Mutations in an antibody Fv designed against the repressor CzrA

Target, the HTH-type transcriptional repressor CzrA from Actinomycetes: MTAARLTDEDAATYAGWFKALADPMRVRLLHLLAGELRPMTVGEITEHLPIGQSTVSHHLKTLAEVRFVLAERHGTSTRYEVNTACLDCFPAAVRAILGRP

Starting Fv: VH: QITLKESGPTLVKPTQTLTLTCSFSGFSLSTSGMGVGWIRQPPGKALEWLALIFWNDSKAHTTSLKTRLTISKDTSKNQVVLTMTNMDPVDTATYYCARGIYSHPRLVTFYDIWGQGTTVTVSS VL: ELVLTQPPSVSAAPGQKVTISCSGSSSDSDLLGVSWYQQLPGTAPKLLIYDNSKRPSGIPDRFSGSKSGTSATLGITGLQTGDEADYYCGTEDSLSRGTVFGGGTELTVL

Predicted structure:
């Protein structure tokens, strides 16, 4: 029968994924988190990037909204880490868009 | 057929540590996207999510109980273990384990197969 | 910190349609993938709906789900007395890892 059609909701999700990474600083932030192998606070992340803490916090929110980073409360602070369940997110998105899931 | 079954003590005293084991069959925690979660329900009350462990050993715990909860897995035995310290009478509940499926592309977990639950009473 | 609010109870006669709402507390964030669970008296919860609107195998199509922004709805048509149960919605906050369940809705078939 007809191949499974990409739903409007799925297309919006994938567009959001690409938009979240359409900023070099967010790419660098993801790279930093992936290399640290541990959750980090906004303050700790800011020490490694040439941007202010409020900008880092904004970038983390953008990445968390698409689940590329995960947040976890640790006492009074929030720590962030890369979502390792999403290692295959972009390849899977491309396969779905091209009809090759 | 996929099944999960909770085991452990049905009665514990206040301050003791509760250890519950979820034994499952029909799926493997080595399979990408699979997890096992724990949910409890006090008598006559709503479901309360406790913790989750994924195939890649990623873990999550409800914030209010994080310091009291430990979750671990033994993939070769198809078992997940929940440990909850410093039990109190308010922790009296039915404890369920359930298979968690990490959805794609929404990237959230839903629980598709549940165990029967085990009732744990915390009393002197 | 997401909270899911459901009506405490709903009721309708056999054969009628009911809807059960699930409203998220955050006005700035849409609900992610919403799931719905049925808990018959004395039994474990059972998955009815996942990913907002998908039914697992074995769930009849008289159960339906939808999501609009910060709220979700479970619909049950052709109501049967065997549908008397508690119903829970569940999802995750975009800024957390854990599952949040709604407070539950008791469905009574009169």
């Amino acid at each position: 029968m007809t191949a499974a059609r990409l739903t409007d909701e799925d297309a919006a999700t994938y567009a959001g994924w690409f938009k979240a990474l359409a900023d070099p600083m967010r790419v660098r932030l993801l790279h930093l988190l992936a290399g640290e192998l541990r959750p980090m606070t906004v303050g700790e992340i800011t020490e490694h990037l040439p941007i202010g803490q409020s900008t880092v916090s904004h970038h983390l929110k953008t990445l968390a909204e698409v689940r590329f980073v995960l947040a976890e409360r640790h006492g009074t602070s929030t720590r962030y880490e890369v979502n390792t369940a999403c290692l295959d997110c972009f390849p899977a998105a491309v396969r779905a868009i091209l009809g090759r899931p | 057929q996929i099944t999960l079954k909770e085991s452990g003590p049905t009665l514990v005293k206040p301050t003791q540590t509760l250890t519950l084991t979820c034994s499952f069959s029909g799926f493997s925690l080595s399979t990408s996207g699979m997890g096992v979660g724990w949910i409890r329900q006090p008598p006559g009350k709503a479901l309360e999510w406790l913790a989750l462990i994924f195939w890649n050993d990623s873990k999550a715990h409800t914030t209010s109980l994080k310091t009291r909860l430990t979750i671990s897995k033994d993939t070769s035995k198809n078992q997940v273990v929940l440990t909850m310290t410093n039990m109190d009478p308010v922790d009296t509940a039915t404890y369920y384990c359930a298979r968690g499926i990490y959805s794609h592309p929404r990237l959230v977990t839903f629980y598709d197969i549940w165990g029967q639950g085990t009732t744990v009473t915390v009393s002197s | 910190e997401l909270v899911l609010t459901q009506p405490p109870s709903v009721s309708a006669a056999p054969g009628q349609k009911v809807t059960i709402s699930c409203s998220g507390s955050s006005s700035d964030s849409d609900l992610l993938g919403v799931s719905w669970y049925q808990q018959l008296p004395g039994t474990a919860p059972k998955l009815l709906i996942y990913d907002n609107s998908k039914r697992p195998s074995g769930i009849p199509d008289r159960f339906s789900g939808s999501k609009s922004g910060t709220s979700a709805t479970l619909g049950i048509t052709g109501l049967q007395t065997g549908d008397e149960a508690d119903y829970y919605c569940g999802t995750e906050d975009s800024l957390s890892r854990g599952t949040v369940f709604g407070g539950g809705t008791e469905l009574t078939v009169l």

The site spans helical residues from Glu9 to Trp17, the stretch from Ala64 to Glu72, and a loop and helix from Asn83 to Ala92. Antibody residues are marked HC (heavy chain) or LC (light chain), and unmarked residues are the target's. Numbering is sequential along each chain. All structures and effects on binding described here come from computational prediction, not from experiment. Each trial is compared with the parent sequence, the best design up to that point.

Trial 1, HC p.His104Phe, is predicted to stabilize the complex. In CDR-H3, histidine rests only against Trp17, whereas phenylalanine also reaches Tyr14, Cys89, Ala92 and Ala93. The larger, nonpolar ring probably suits this mostly hydrophobic patch better. HC Arg106 trades its salt bridge with Glu9 for a hydrogen bond to Thr13. The mutation is kept.

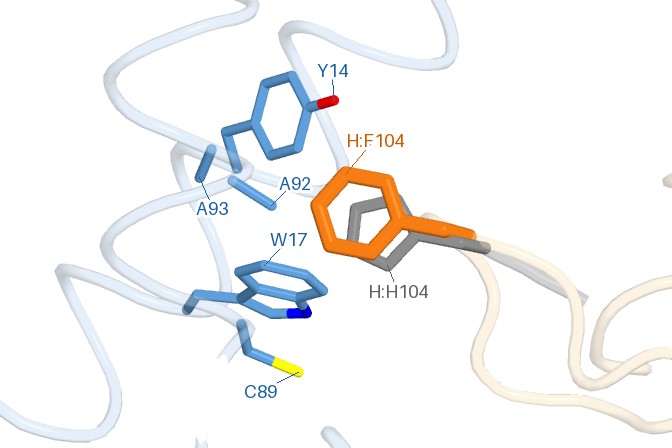
HC p.His104Phe, with the old side chain in gray, the new one in orange, and target residues including Tyr14, Trp17 and Cys89 in blue. Each close-up shows one of several predicted models, with close polar atoms joined by dashes; the text follows the consensus of the predictions, so the two can differ.

Trial 2, HC p.Leu107Gln, leaves predicted stability about the same. This CDR-H3 glutamine gives up leucine's packing against Arg67 and Cys89 but adds hydrogen bonds to the backbone of Val66 and Arg67. Elsewhere, bonds to Asp88 form while those to Thr84 and Glu72 break, so gains and losses may cancel. The parent sequence stays.

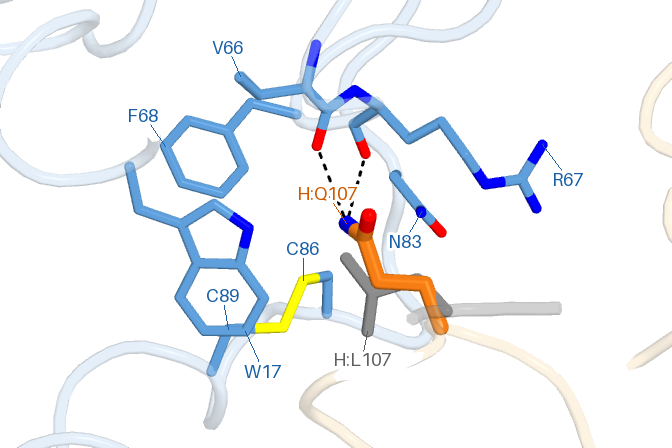
HC p.Leu107Gln with target Trp17, Val66 and Arg67.

Trial 3, HC p.Phe104Lys, is predicted to destabilize the complex greatly and is dropped. The antibody cannot be placed reliably, so the new contacts are unknown. A likely cause is the cost of putting a charge where the ring lay among Tyr14, Trp17 and Ala92.

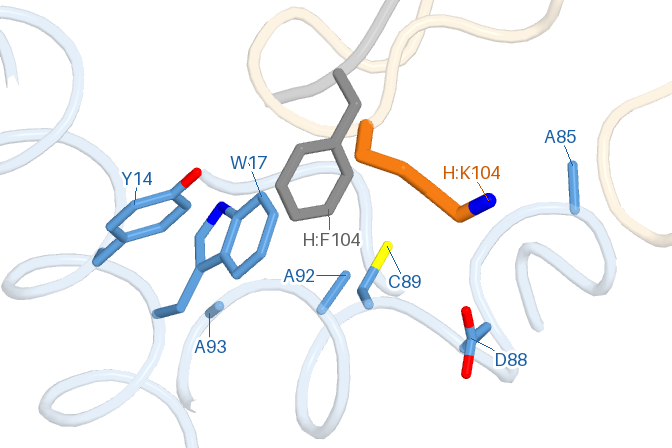
HC p.Phe104Lys with target Tyr14, Trp17 and Ala92.

Trial 4 combines HC p.Ser32Lys + p.Tyr102Phe + p.Leu107Gln and is predicted to stabilize the complex. In CDR-H1, lysine lies against the oppositely charged Asp88, where serine had no lasting contact. HC Phe102 in CDR-H3 stays on Ala85 but lacks tyrosine's hydrogen bond to Asn83. HC Gln107 bonds to the Val66 backbone, this time retaining leucine's packing. The gain cannot be assigned to one mutation, and all three enter the parent sequence.

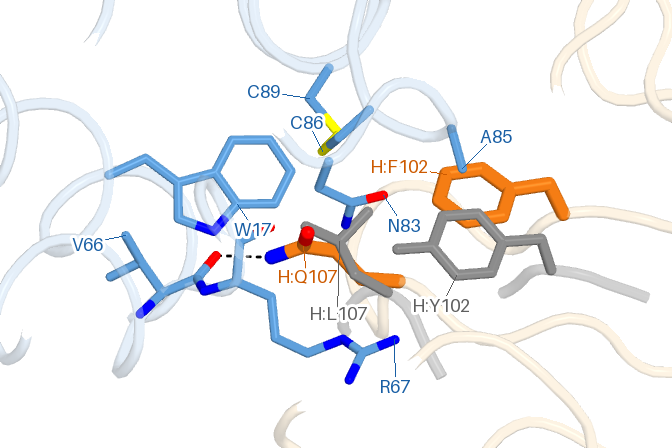
HC p.Tyr102Phe + p.Leu107Gln with target Val66, Arg67, Asn83 and Ala85.

In trial 5, HC p.Phe104Asn + LC p.Glu92Asp + LC p.Leu95Tyr is predicted to destabilize the complex severely, leaving no trustworthy arrangement. In the parent sequence, HC Phe104 now covers Asp88, Cys89 and Ala92, while in CDR-L3, LC Glu92 forms a salt bridge with Arg67 and LC Leu95 pairs its backbone with that of Ala71. Disturbing any of these could be responsible, and the set is discarded.

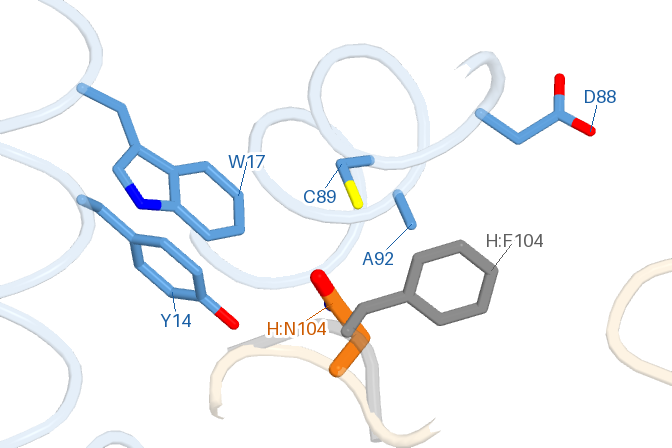
HC p.Phe104Asn with target Asp88, Cys89 and Ala92.

Trial 6, HC p.Pro105Arg, is predicted to destabilize the complex and is not kept. The CDR-H3 proline sits against Asp10 and Tyr14. Arginine leaves Tyr14 and forms a salt bridge with Asp10, but neighboring HC Arg106 loses its own bridge to that residue. The new charge seems to displace an existing pairing at the expense of packing.

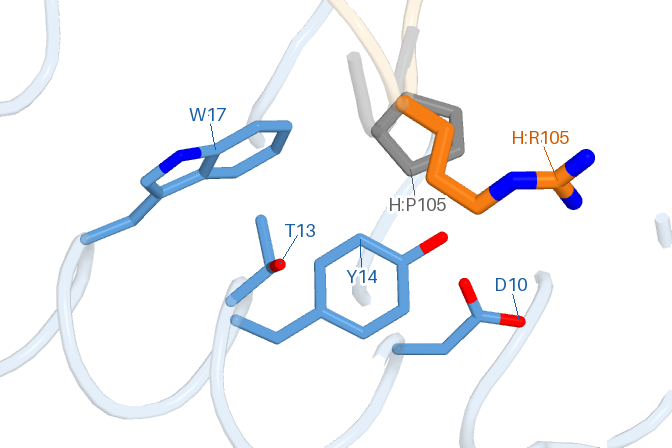
HC p.Pro105Arg with target Asp10 and Tyr14.

Trial 7, HC p.Trp55Asn, is predicted to be roughly neutral, so the parent sequence stands. The CDR-H2 tryptophan touches and hydrogen-bonds to Asp88, while asparagine makes no persistent contact. Either those interactions add little, or a new contact between HC Phe102 and Cys86 compensates.

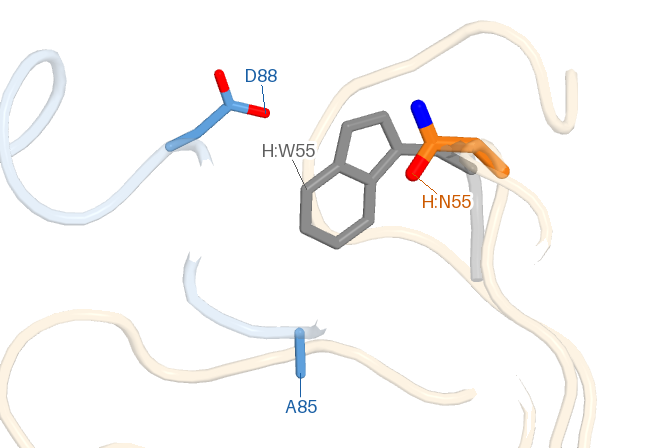
HC p.Trp55Asn with target Ala85 and Asp88.

Trial 8, LC p.Ser94Arg, is predicted to stabilize the complex and is carried forward. This CDR-L3 position keeps its backbone hydrogen bond to Arg67. The longer side chain also lies along Glu65 and Arg67 and bonds to the Glu65 backbone. That extra reach plausibly outweighs the lost contact between HC Gln107 and Cys89.

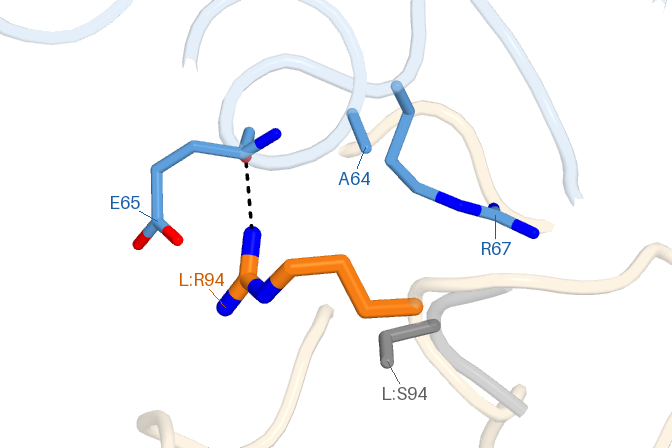
LC p.Ser94Arg with target Ala64, Glu65 and Arg67.

For trial 9, HC p.Gln107Met + HC p.Val108Gln + LC p.Ser96Ile, the prediction is strong destabilization, and none is retained. Methionine adds packing against Phe68 and Cys89 but cannot donate glutamine's hydrogen bond to Val66. HC position 108 only grazes Arg67 before and after, and LC position 96 in CDR-L3 loses its backbone bond to Arg67. The lost polar contacts may matter more than the added packing, though the three effects are entangled.

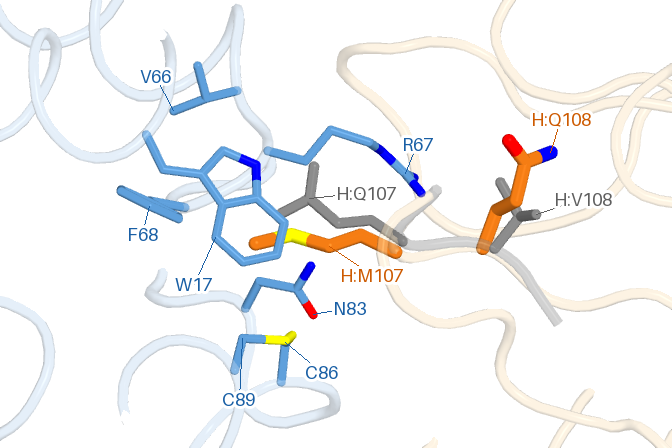
HC p.Gln107Met + p.Val108Gln with target Val66, Arg67, Phe68 and Cys89.

Trial 10 repeats HC p.Pro105Arg on the newer parent sequence, where it is predicted to destabilize the complex greatly. Arginine again exchanges the Tyr14 contact for a salt bridge with Asp10, and HC Arg106 now loses its bond to Thr13. Both results suggest that the compact, rigid proline helps position its neighbor. Proline stays.

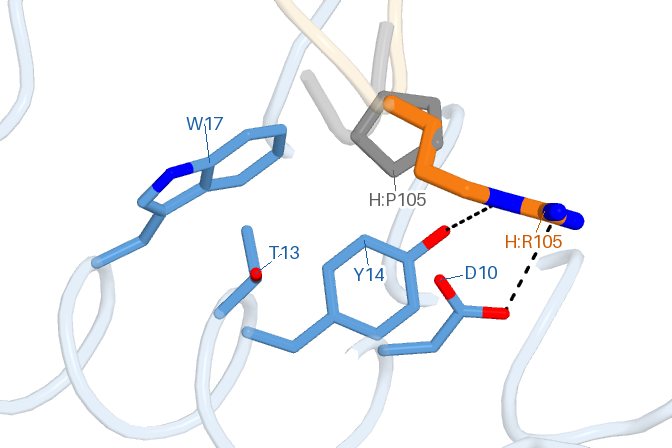
HC p.Pro105Arg with target Asp10, Thr13 and Tyr14.

Trial 11, the reversion HC p.Gln107Leu, is predicted to destabilize the complex sharply, so glutamine remains. Leucine picks up Cys89 but loses the Val66 backbone bond, and HC Phe104 shifts from Asp88 toward Tyr14 and Trp17. Since the two residues perform alike in trial 2, the value of glutamine's hydrogen bond apparently depends on the other mutations acquired since then.

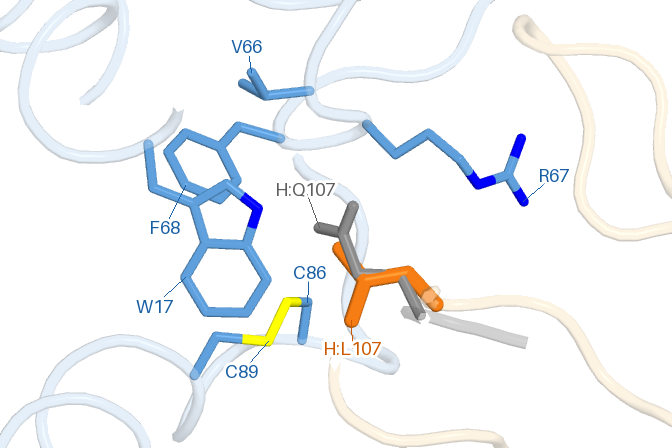
HC p.Gln107Leu with target Trp17, Val66 and Cys89.

With HC p.Pro105Leu + LC p.Leu32Tyr + LC p.Arg97Asn, trial 12 is predicted to destabilize the complex heavily and is set aside. It replaces the proline on Asp10 and Tyr14, a CDR-L1 leucine on Arg67, and a CDR-L3 arginine that touches Leu70 and bonds to Thr84. No dependable structure emerges to show which change does the harm.

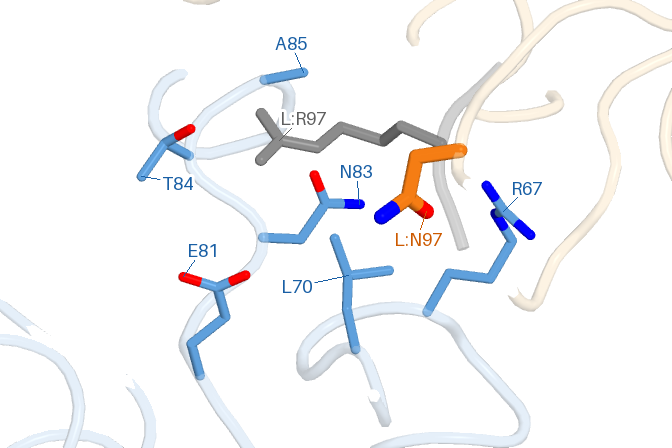
LC p.Arg97Asn with target Leu70, Asn83 and Thr84.

Trial 13, LC p.Ser96Ile alone, makes little difference to predicted stability and is not adopted. The hydrogen bond to Arg67 comes from the antibody's backbone and survives the change of side chain. This suggests that the loss in trial 9 involves the HC mutations.

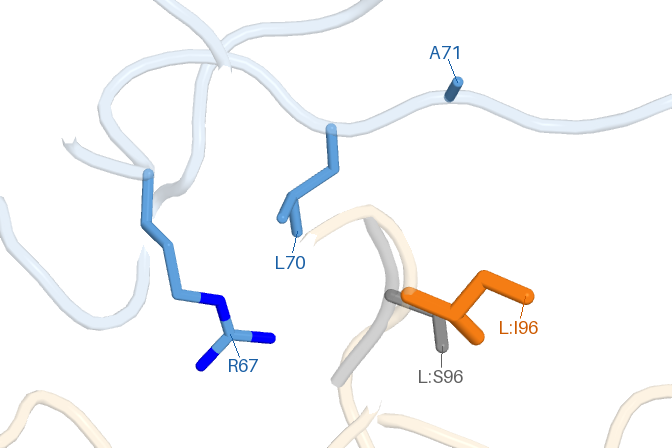
LC p.Ser96Ile with target Arg67, Leu70 and Ala71.

Trial 14, HC p.Phe54Val + LC p.Glu92Asp + LC p.Arg94Asn, is predicted to destabilize the complex greatly and is dropped. All three side chains shorten, and they may fall short of their former partners: Ala85 for the CDR-H2 phenylalanine, Arg67 for the glutamate and Glu65 for the arginine. The modelled complex is too uncertain to confirm this.

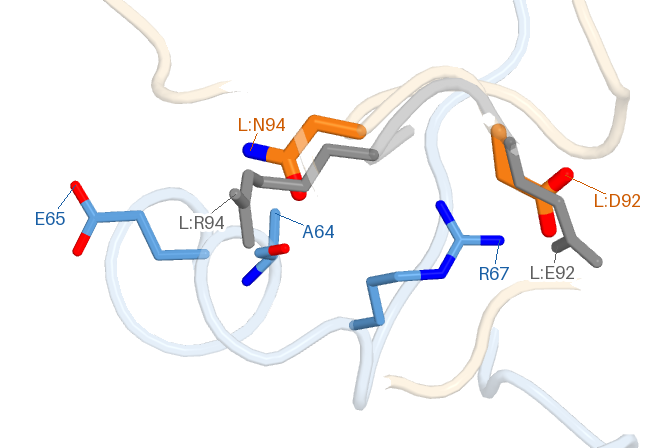
LC p.Glu92Asp + p.Arg94Asn with target Glu65 and Arg67.

In trial 15, HC p.Phe104Ser + LC p.Asp93Gln is predicted to destabilize the complex, and the parent sequence is unchanged. Serine merely brushes Trp17, Cys89 and Ala92, while LC position 93 in CDR-L3 keeps its backbone bond to Arg67. Losing the ring's packing is the likelier cause, although neither mutation is tested alone.

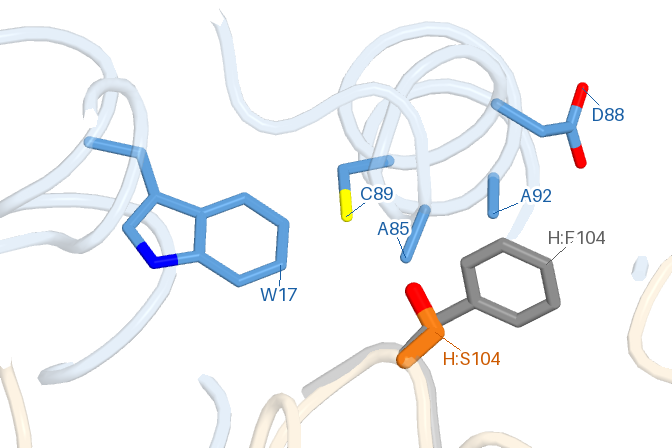
HC p.Phe104Ser with target Trp17, Cys89 and Ala92.

Trial 16, HC p.Phe102Tyr + LC p.Arg97Asn, is predicted to stabilize the complex, and both mutations are kept. The restored tyrosine holds Ala85 but lets go of Cys86 and Cys89. Asparagine replaces arginine's contacts at Leu70 and Thr84 with hydrogen bonds to Arg67 and Asn83. A neutral amide may sit better beside Arg67 than another positive charge, but the gain belongs to the pair.

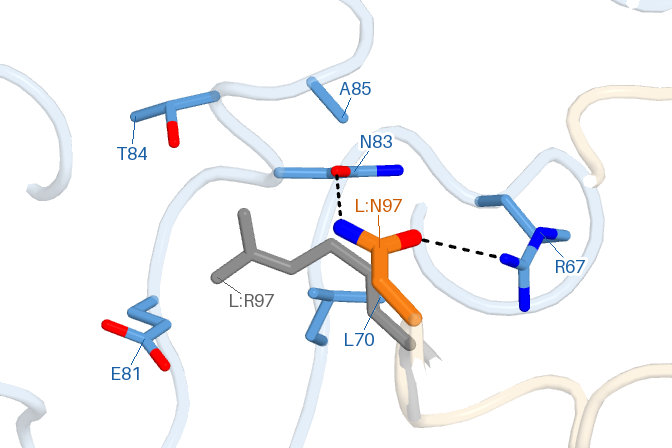
LC p.Arg97Asn with target Arg67, Asn83 and Thr84.

The best design overall comes from trial 16 and is predicted to form a far more stable complex than the starting Fv. It carries HC p.Ser32Lys + p.His104Phe + p.Leu107Gln and LC p.Ser94Arg + p.Arg97Asn.

Final Fv: VH: QITLKESGPTLVKPTQTLTLTCSFSGFSLSTKGMGVGWIRQPPGKALEWLALIFWNDSKAHTTSLKTRLTISKDTSKNQVVLTMTNMDPVDTATYYCARGIYSFPRQVTFYDIWGQGTTVTVSS VL: ELVLTQPPSVSAAPGQKVTISCSGSSSDSDLLGVSWYQQLPGTAPKLLIYDNSKRPSGIPDRFSGSKSGTSATLGITGLQTGDEADYYCGTEDRLSNGTVFGGGTELTVL

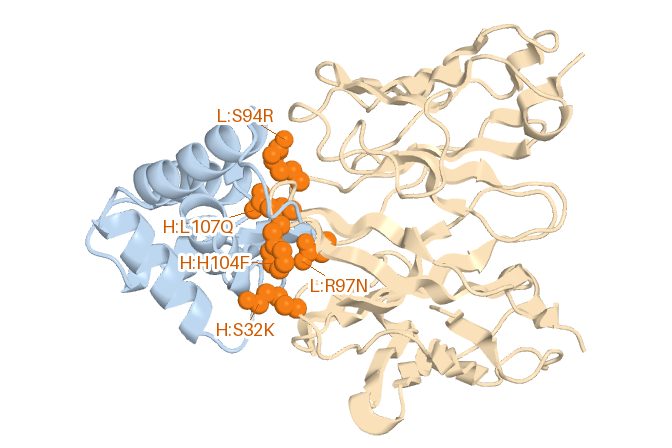
The whole final complex, with the target in pale blue, the antibody in pale orange, and side chains that differ from the start as orange spheres.

Against CzrA, the predictions favor an interface carried by CDR-H3 and CDR-L3. In the heavy chain, they favor a nonpolar ring at HC 104 against Cys89 and Ala92, and proline at HC 105 beside an HC Arg106 that pairs with Glu9 and Asp10. In the later designs they also favor an amide at HC 107 that reaches the Val66 backbone. In the light chain, the preferred design surrounds Arg67 with LC Leu32, the acidic LC Glu92, backbone hydrogen bonds and an amide at LC 97, while a long, basic side chain at LC 94 reaches Glu65. HC 55 and LC 96 each tolerate the single substitution tried. The predictions argue against charged or small polar residues at HC 104, a competing arginine at HC 105, and trading the established hydrogen bond at HC 107 for more hydrophobic packing.